# Residue replacements in a minibinder against phosphoglycolate phosphatase

The target was a phosphoglycolate phosphatase from the FCB group of bacteria, possibly a single domain of it. Every structure and outcome described here was predicted by computation, and none was measured.

Target sequence: MRYDRLVLFDIDGTLMNTDGAGNNAFVKALKRVFARPFSIKGYSASGKTDTQIALEVAEMFGVERAVTEKHLETIREIYLKGLETELAGTEPTVLPGARALVAAVAGESSCVTGLLTGNFERAAWMKLQRIDLDDLFTMGAFGEAAPSRDLLPQRAVDRALELTGQTFSGKEIVILGDTPNDVACGRHLNVKSIAVATGRYDVAQLSAANPDHLFEDFRDTGKVLQDILD

Starting binder sequence: SRKLFVAFYARAEDLLDNAPVDMEMVLVDEEPEEPVKLVPSSNGWKVEVNLEGVLITLTFKDKEEAEEMYERLKAIADELIARQ

In silico complex, binder last:
Amino acid sequence: MRYDRLVLFDIDGTLMNTDGAGNNAFVKALKRVFARPFSIKGYSASGKTDTQIALEVAEMFGVERAVTEKHLETIREIYLKGLETELAGTEPTVLPGARALVAAVAGESSCVTGLLTGNFERAAWMKLQRIDLDDLFTMGAFGEAAPSRDLLPQRAVDRALELTGQTFSGKEIVILGDTPNDVACGRHLNVKSIAVATGRYDVAQLSAANPDHLFEDFRDTGKVLQDILD
Amino acid sequence: SRKLFVAFYARAEDLLDNAPVDMEMVLVDEEPEEPVKLVPSSNGWKVEVNLEGVLITLTFKDKEEAEEMYERLKAIADELIARQ
């Protein structure tokens, strides 16, 4: 089976909104591991990986990256436990048109449907399970040991090669997301970037990042799918 | 280590948590001569605190609110710097 597209979706701000679930869990994980004050207030996590968030917040409060790196597995486990609790107390919102678009892409026999997300893998599945969307994705690239989002597109290509035997390149790779980092992260691979203004960045801010396509939301399923396949 | 920033944050935490404005906190490469500044912006006023490369920015529309926050944060920073 030959595929035409590797289609990669971000989660937060693209498919769903969890209203900051996980922020307290990150702070608690860092406090428990390093026994010093931490705060995530005012820190912008948008478009960053969970590894990057842990490293940067710890660094702001005086913990060297090399020290935090040694504890990343412990930080992740404490964080995931806290996140599970926070998500249970949250009512996640599916963003406009997201469910229909993912279903349409998953229904295309020429597409591999995957995730490109800064979330730790278990966090990604926890979030998607809350909106019953997890079963439409066959693979993903996740935030473990990824201190920058620009590492994720090649990981997704490598994962797709393992799954399908096919190497995707250039505009065969489609990344859909809501942040300037989503637009920029695959530029070195010449990917097709599709931006959507359903997160914290508006159309003007996303346009300045120069995506291949830009939408206010994903309600027009047919037009978005046409741009994915074009 | 960022001991000065951590000490500042511990003392300023209640002010920052209860500020009626949005706060940004980022890592930056530069450390200015004045660690606490009151700066005009296109839509109001900013109070900037830069200690050991951690930049906190509070954005206000009202100059008097910005000036009050500036004075309080500057007082904390000046005291901690003087102890070094």

The 84-residue binder sat against a target helix bearing Glu59, Met60 and Phe61, and a neighboring loop bearing Pro37, Ser39, Lys41 and Gly42. From the binder's first helix, Phe5, Val6 and Tyr9 gathered around target Phe61, while the backbones of Leu16 and Asp17 hydrogen-bonded to target Lys41. Binder Met25, Leu27 and Val54 lay against target Met60. Binder Arg2 hydrogen-bonded to the backbone of target Glu59, and binder Met25 shared a backbone hydrogen bond with target Gly42.

Each step modified the best design so far, called the incumbent.

## Step 1. p.Met23Phe + p.Leu27Gln

The pair scored above the starting design and became the incumbent. In a binder loop, Phe23 kept methionine's contact with target Lys41 and also reached Gly42. On the first strand, Gln27 met target Glu59 and Met60, as leucine had. Binder Met25 gained packing against target Gly42, while binder Leu16 lost its hydrogen bond. This step alone could not assign credit to either replacement.

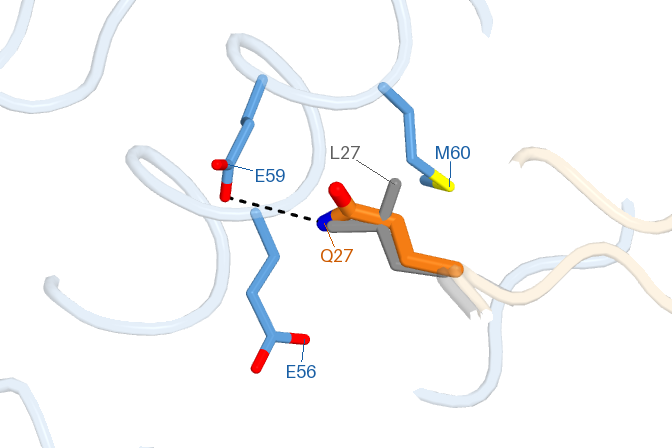
The p.Leu27Gln replacement, with the old side chain in gray, the new one in orange, and target Glu56, Glu59 and Met60 in blue. These views use one predicted model apiece and draw its polar contacts as dashes; the text goes by what most predictions agree on, which may be fewer bonds.

## Step 2. p.Arg2Tyr

This replacement scored far below the incumbent and was dropped. Arg2, in the binder's opening loop, had bonded to the backbone of target Glu59 and rested against Met60 and Gly62. The tyrosine variant could not be placed reliably on the target. Arginine's long, hydrogen-donating side chain may have anchored the binder at the end of the target helix.

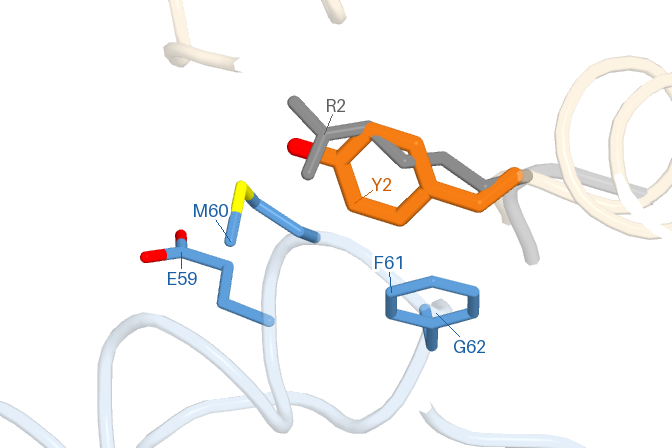
The p.Arg2Tyr variant laid onto the earlier design's pose, with target Glu59, Met60, Phe61 and Gly62.

## Step 3. p.Gln27Val

The valine variant was predicted to bind far more weakly and was set aside. It retained glutamine's contact with target Met60 but lost Glu59. A short, branched side chain probably could not span both from this strand position.

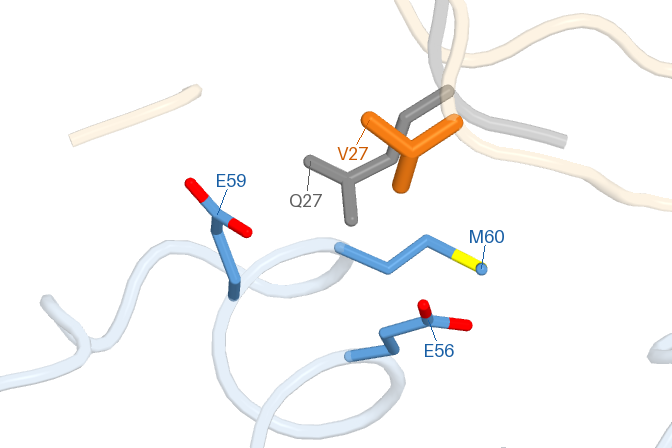
Binder p.Gln27Val beside target Glu56, Glu59 and Met60.

## Step 4. p.Phe5Tyr

Tyrosine scored below the incumbent, so Phe5 stayed. Both rings leaned on target Phe61 from the first helix, and the contacts did not explain the difference. The added hydroxyl may have been costly to accommodate in a nonpolar patch.

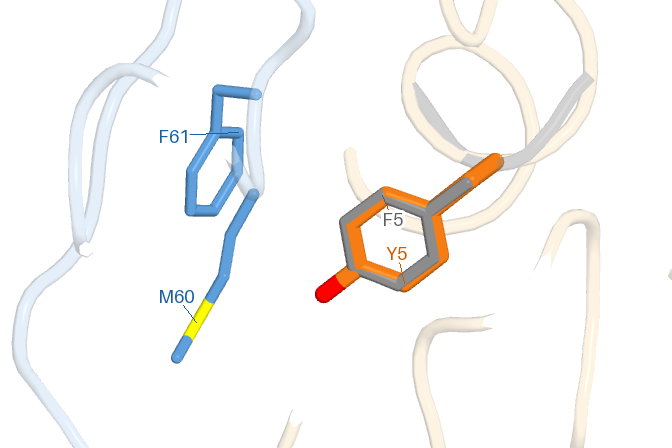
Binder p.Phe5Tyr with target Met60 and Phe61.

## Step 5. p.Phe23Leu

Leucine was predicted to destabilize the complex and was not kept. It touched target Lys41 and Gly42, as phenylalanine had, but binder Met25 no longer nestled against target Gly42. The shape of this loop residue may have influenced how the adjoining strand sat.

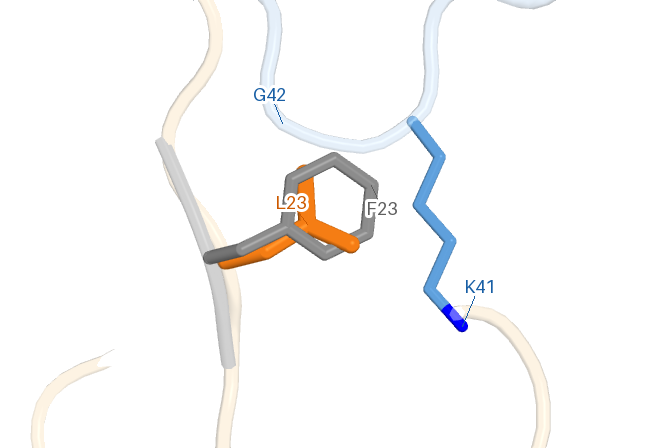
Binder p.Phe23Leu near target Lys41 and Gly42.

## Step 6. p.Gln27Met

Methionine scored about level with the incumbent, and Gln27 remained. It preserved the contacts with target Glu59 and Met60 and added Glu56, without evident benefit. Set beside valine, this suggested that reach mattered more here than glutamine's amide.

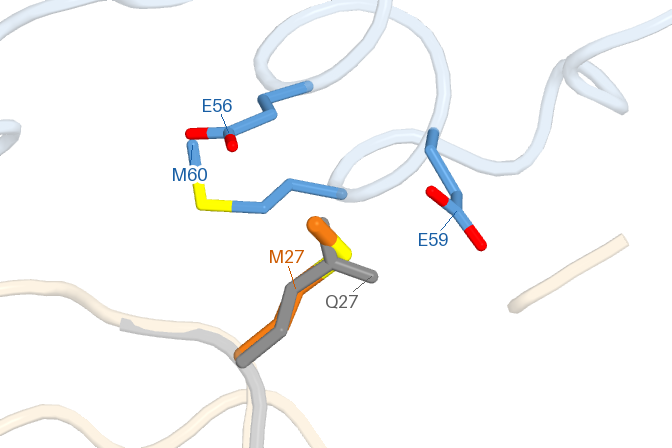
Binder p.Gln27Met alongside target Glu56, Glu59 and Met60.

## Step 7. p.Val6Ile + p.Phe23Lys

This double variant was predicted to bind more weakly, and neither replacement was retained. Binder Ile6 kept valine's contacts with target Pro37 and Phe61. Binder Lys23 still touched target Lys41 and bonded to its backbone, but lost Gly42. Binder Asp17 traded its salt bridge with target Lys41 for a hydrogen bond to Ser39. A new positive charge beside the target lysine may have disturbed that pairing, though the two replacements' effects could not be separated.

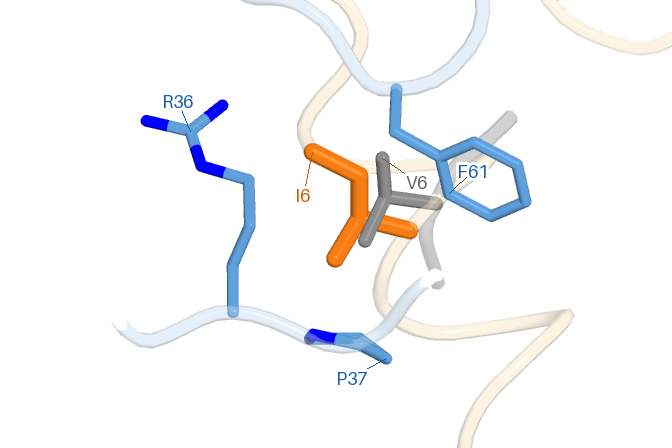
Binder p.Val6Ile with target Arg36, Pro37 and Phe61.

## Step 8. p.Phe5Val

Valine scored far below the incumbent and was discarded. Where phenylalanine had pressed against target Phe61, valine only grazed target Met60. Together with the tyrosine result, this pointed to a need for a large, fully nonpolar side chain.

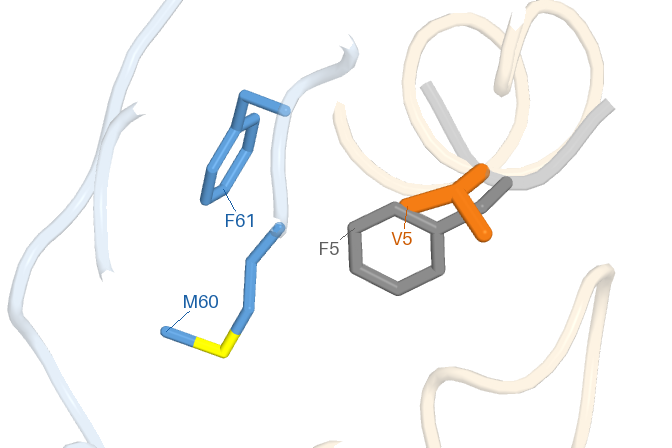
Binder p.Phe5Val beside target Met60 and Phe61.

## Step 9. p.Lys3Glu

The glutamate variant was predicted to bind more tightly and became the incumbent. Neither residue made a lasting target contact, so the interface offered no direct explanation. Negative charge near the start of a helix often stabilizes it, and it might also have complemented target Arg36 and Lys41 from a distance.

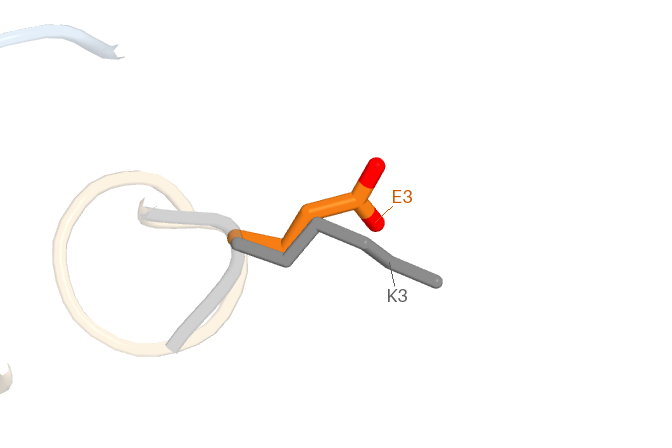
Binder p.Lys3Glu, with no target residue close enough to be drawn.

## Step 10. p.Asp17Asn + p.Phe23Leu

The combination scored below the incumbent and was dropped. Asp17, on the binder's first helix, had formed a salt bridge with target Lys41, which neutral asparagine merely brushed. Leu23 again kept target Lys41 and Gly42, while binder Met25 lost its packing against Gly42. Leucine alone had already scored lower, so any cost of losing the salt bridge remained unclear.

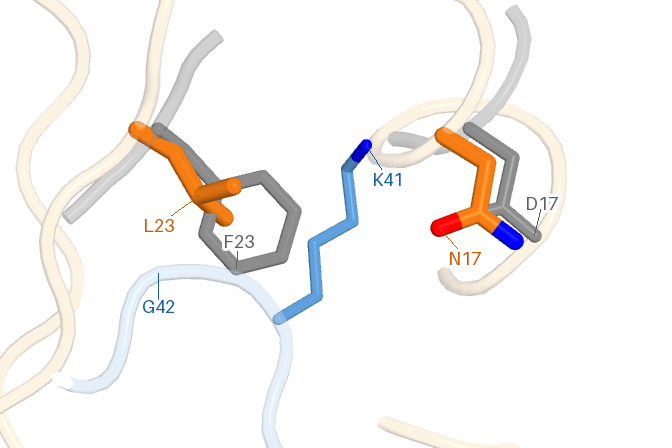
Binder p.Asp17Asn + p.Phe23Leu with target Lys41 and Gly42.

## Step 11. p.Glu24Phe

Phenylalanine was predicted to weaken binding, so Glu24 stayed. Both residues only skimmed target Gly42 from the first strand, leaving the result unexplained by contacts. The loss of a charged, probably exposed side chain may have mattered.

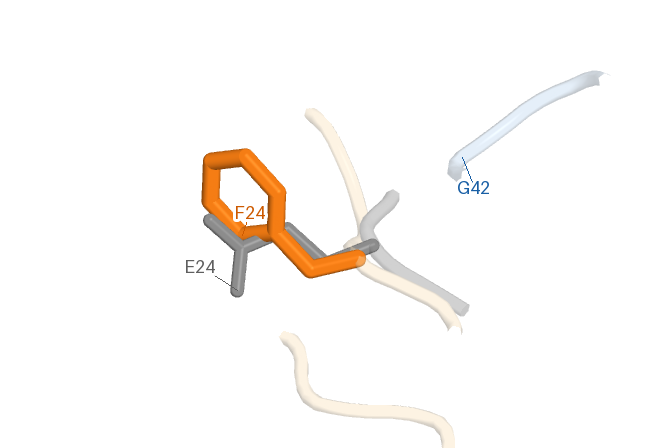
Binder p.Glu24Phe near target Gly42.

## Step 12. p.Glu48Leu

This replacement scored below the incumbent and was not carried forward. Neither glutamate nor leucine, on the binder's third strand, engaged the target consistently. The effect was presumably indirect, through the binder's fold or overall charge.

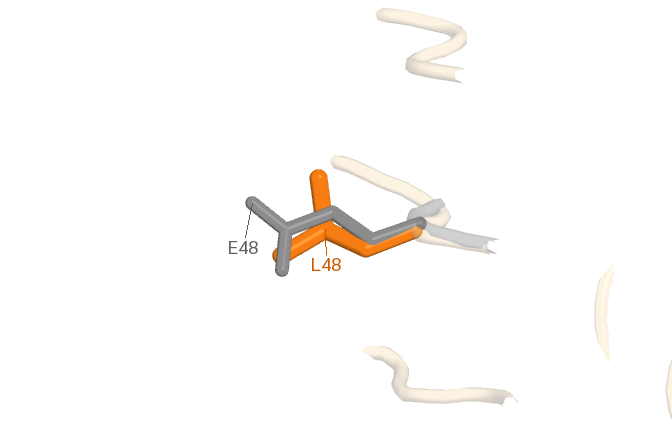
Binder p.Glu48Leu, with no target residue near enough to show.

## Step 13. p.Glu24Ile

Isoleucine scored far below the incumbent and was rejected. Glutamate had made only glancing contact with target Gly42, yet the variant had no dependable bound arrangement. Both hydrophobic replacements here had fared poorly, suggesting a preference for polarity or negative charge, although the size of this drop was unexplained.

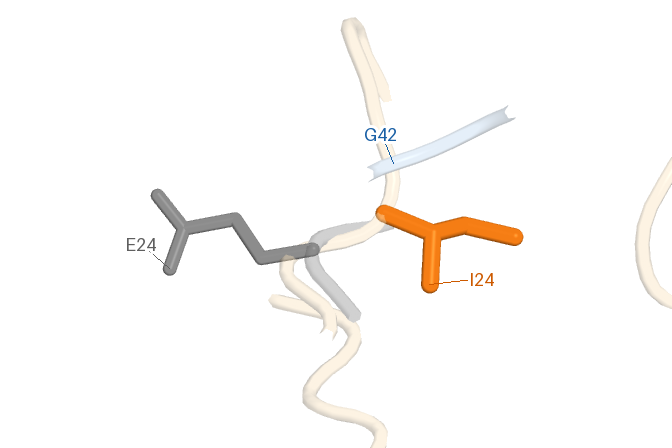
The p.Glu24Ile variant laid onto the earlier design's pose, with target Gly42.

## Step 14. p.Val6Thr

Threonine was predicted to destabilize the complex, and Val6 was kept. Valine had touched target Pro37 and Phe61 from the first helix, whereas threonine held only Pro37. The two are similar in shape, so exchanging a methyl for a hydroxyl probably made a poorer partner for the aromatic ring.

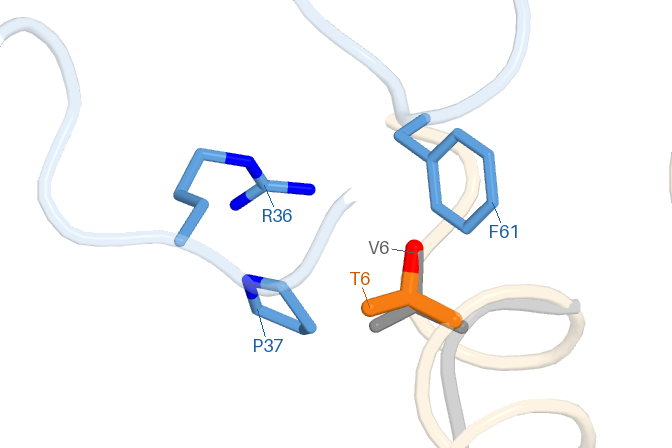
Binder p.Val6Thr beside target Arg36, Pro37 and Phe61.

## Step 15. p.Val6Ala

With alanine, predicted binding was far weaker, and the incumbent stood. The smaller side chain lost target Phe61 and scarcely reached Arg36 and Pro37. Removing bulk here appeared to cost more than adding polarity.

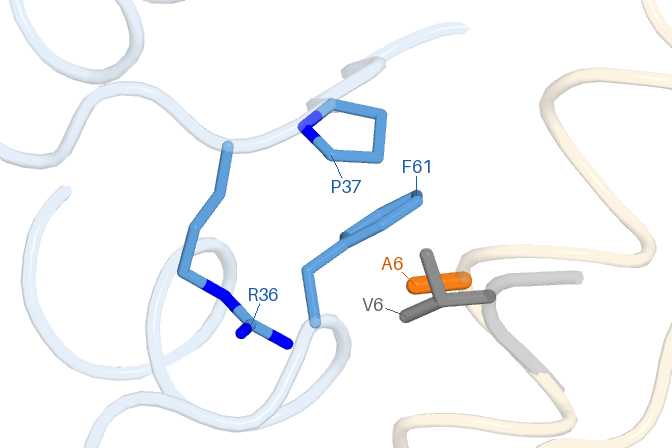
Binder p.Val6Ala with target Arg36, Pro37 and Phe61.

## Step 16. p.Phe23Met

Restoring methionine scored about the same as the incumbent, so Phe23 stayed. Met23 touched target Lys41 but not Gly42. The backbones of binder Leu16 and Asp17 regained hydrogen bonds to target Lys41, while the salt bridge disappeared. The two arrangements seemed comparable, hinting that Gln27 had supplied much of the gain in step 1, although Glu3 was now present too.

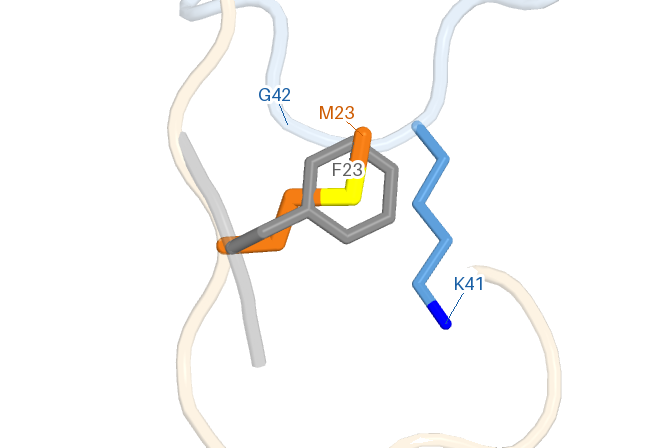
Binder p.Phe23Met near target Lys41 and Gly42.

## Step 17. p.Tyr9His

Histidine was predicted to stabilize the complex, and this variant became the incumbent. From the first helix, tyrosine had contacted target Ser39 and Phe61 and hydrogen-bonded to the serine. Histidine kept only Phe61, so the contacts did not account for the gain. Its smaller ring may have fitted more easily beside the target loop.

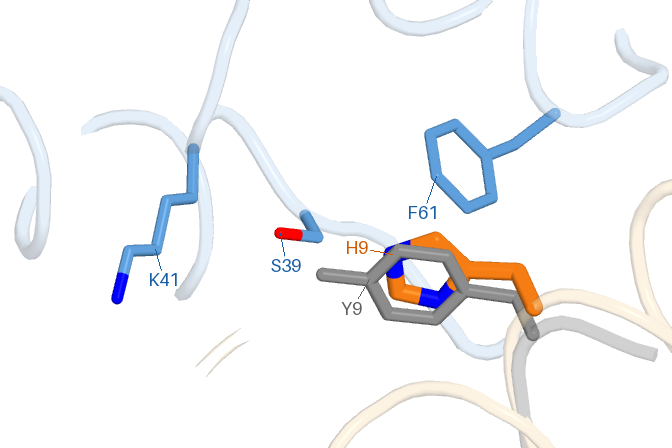
Binder p.Tyr9His with target Ser39, Lys41 and Phe61.

## Step 18. p.Asp17Glu

Predicted binding was essentially unchanged with glutamate, and Asp17 was retained. The longer side chain lay against target Lys41 without aspartate's salt bridge. As in step 16, that particular pairing appeared dispensable.

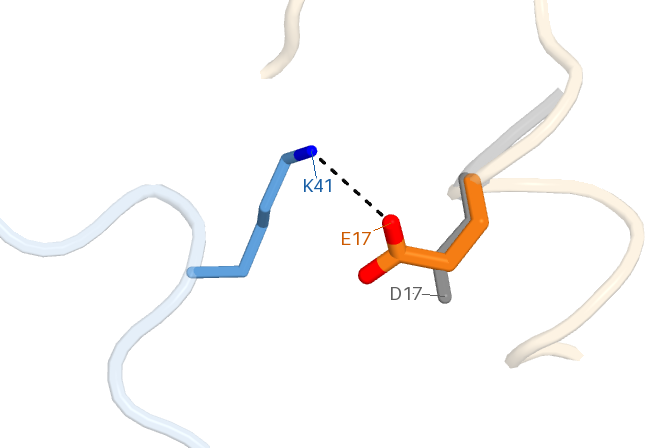
Binder p.Asp17Glu beside target Lys41.

## The final design

The best design carried p.Lys3Glu + p.Tyr9His + p.Met23Phe + p.Leu27Gln. It scored far above the start, and its interface was predicted with confidence.

Final binder sequence: SRELFVAFHARAEDLLDNAPVDFEMVQVDEEPEEPVKLVPSSNGWKVEVNLEGVLITLTFKDKEEAEEMYERLKAIADELIARQ

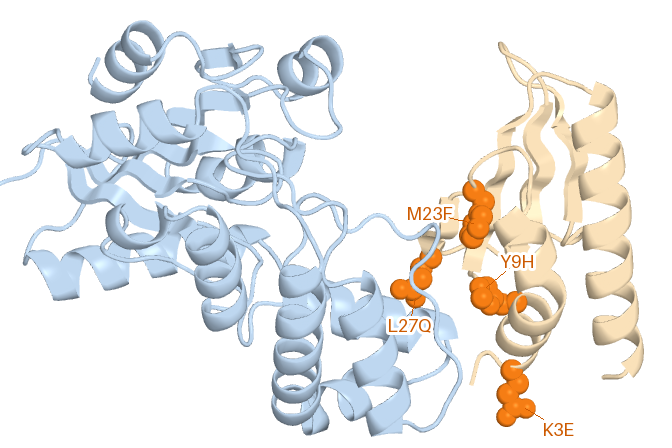
The whole final complex, with the target in pale blue, the binder in pale orange, and side chains that differ from the start as orange spheres.

## What this target wants from a binder

The predictions favored close, largely nonpolar cover for target Met60 and Phe61. Around Phe61, the binder did best with a large nonpolar ring at position 5, valine at 6, and histidine over tyrosine at 9. Binder Met25 and Val54 covered target Met60, with Met25 also bonding to the backbone of target Gly42, but neither was varied.

At the edges, the predictions favored binder Arg2 for the backbone of target Glu59, and a long, flexible glutamine or methionine at 27. Beside target Lys41, they accepted phenylalanine or methionine at binder position 23 and either acidic residue at 17. Glutamate was preferred at binder positions 3, 24 and 48 despite little or no target contact.

The predictions argued against shrinking binder positions 5, 6 or 27, adding a hydroxyl at 5 or 6, placing tyrosine at 2 or leucine at 23, and making 24 or 48 hydrophobic.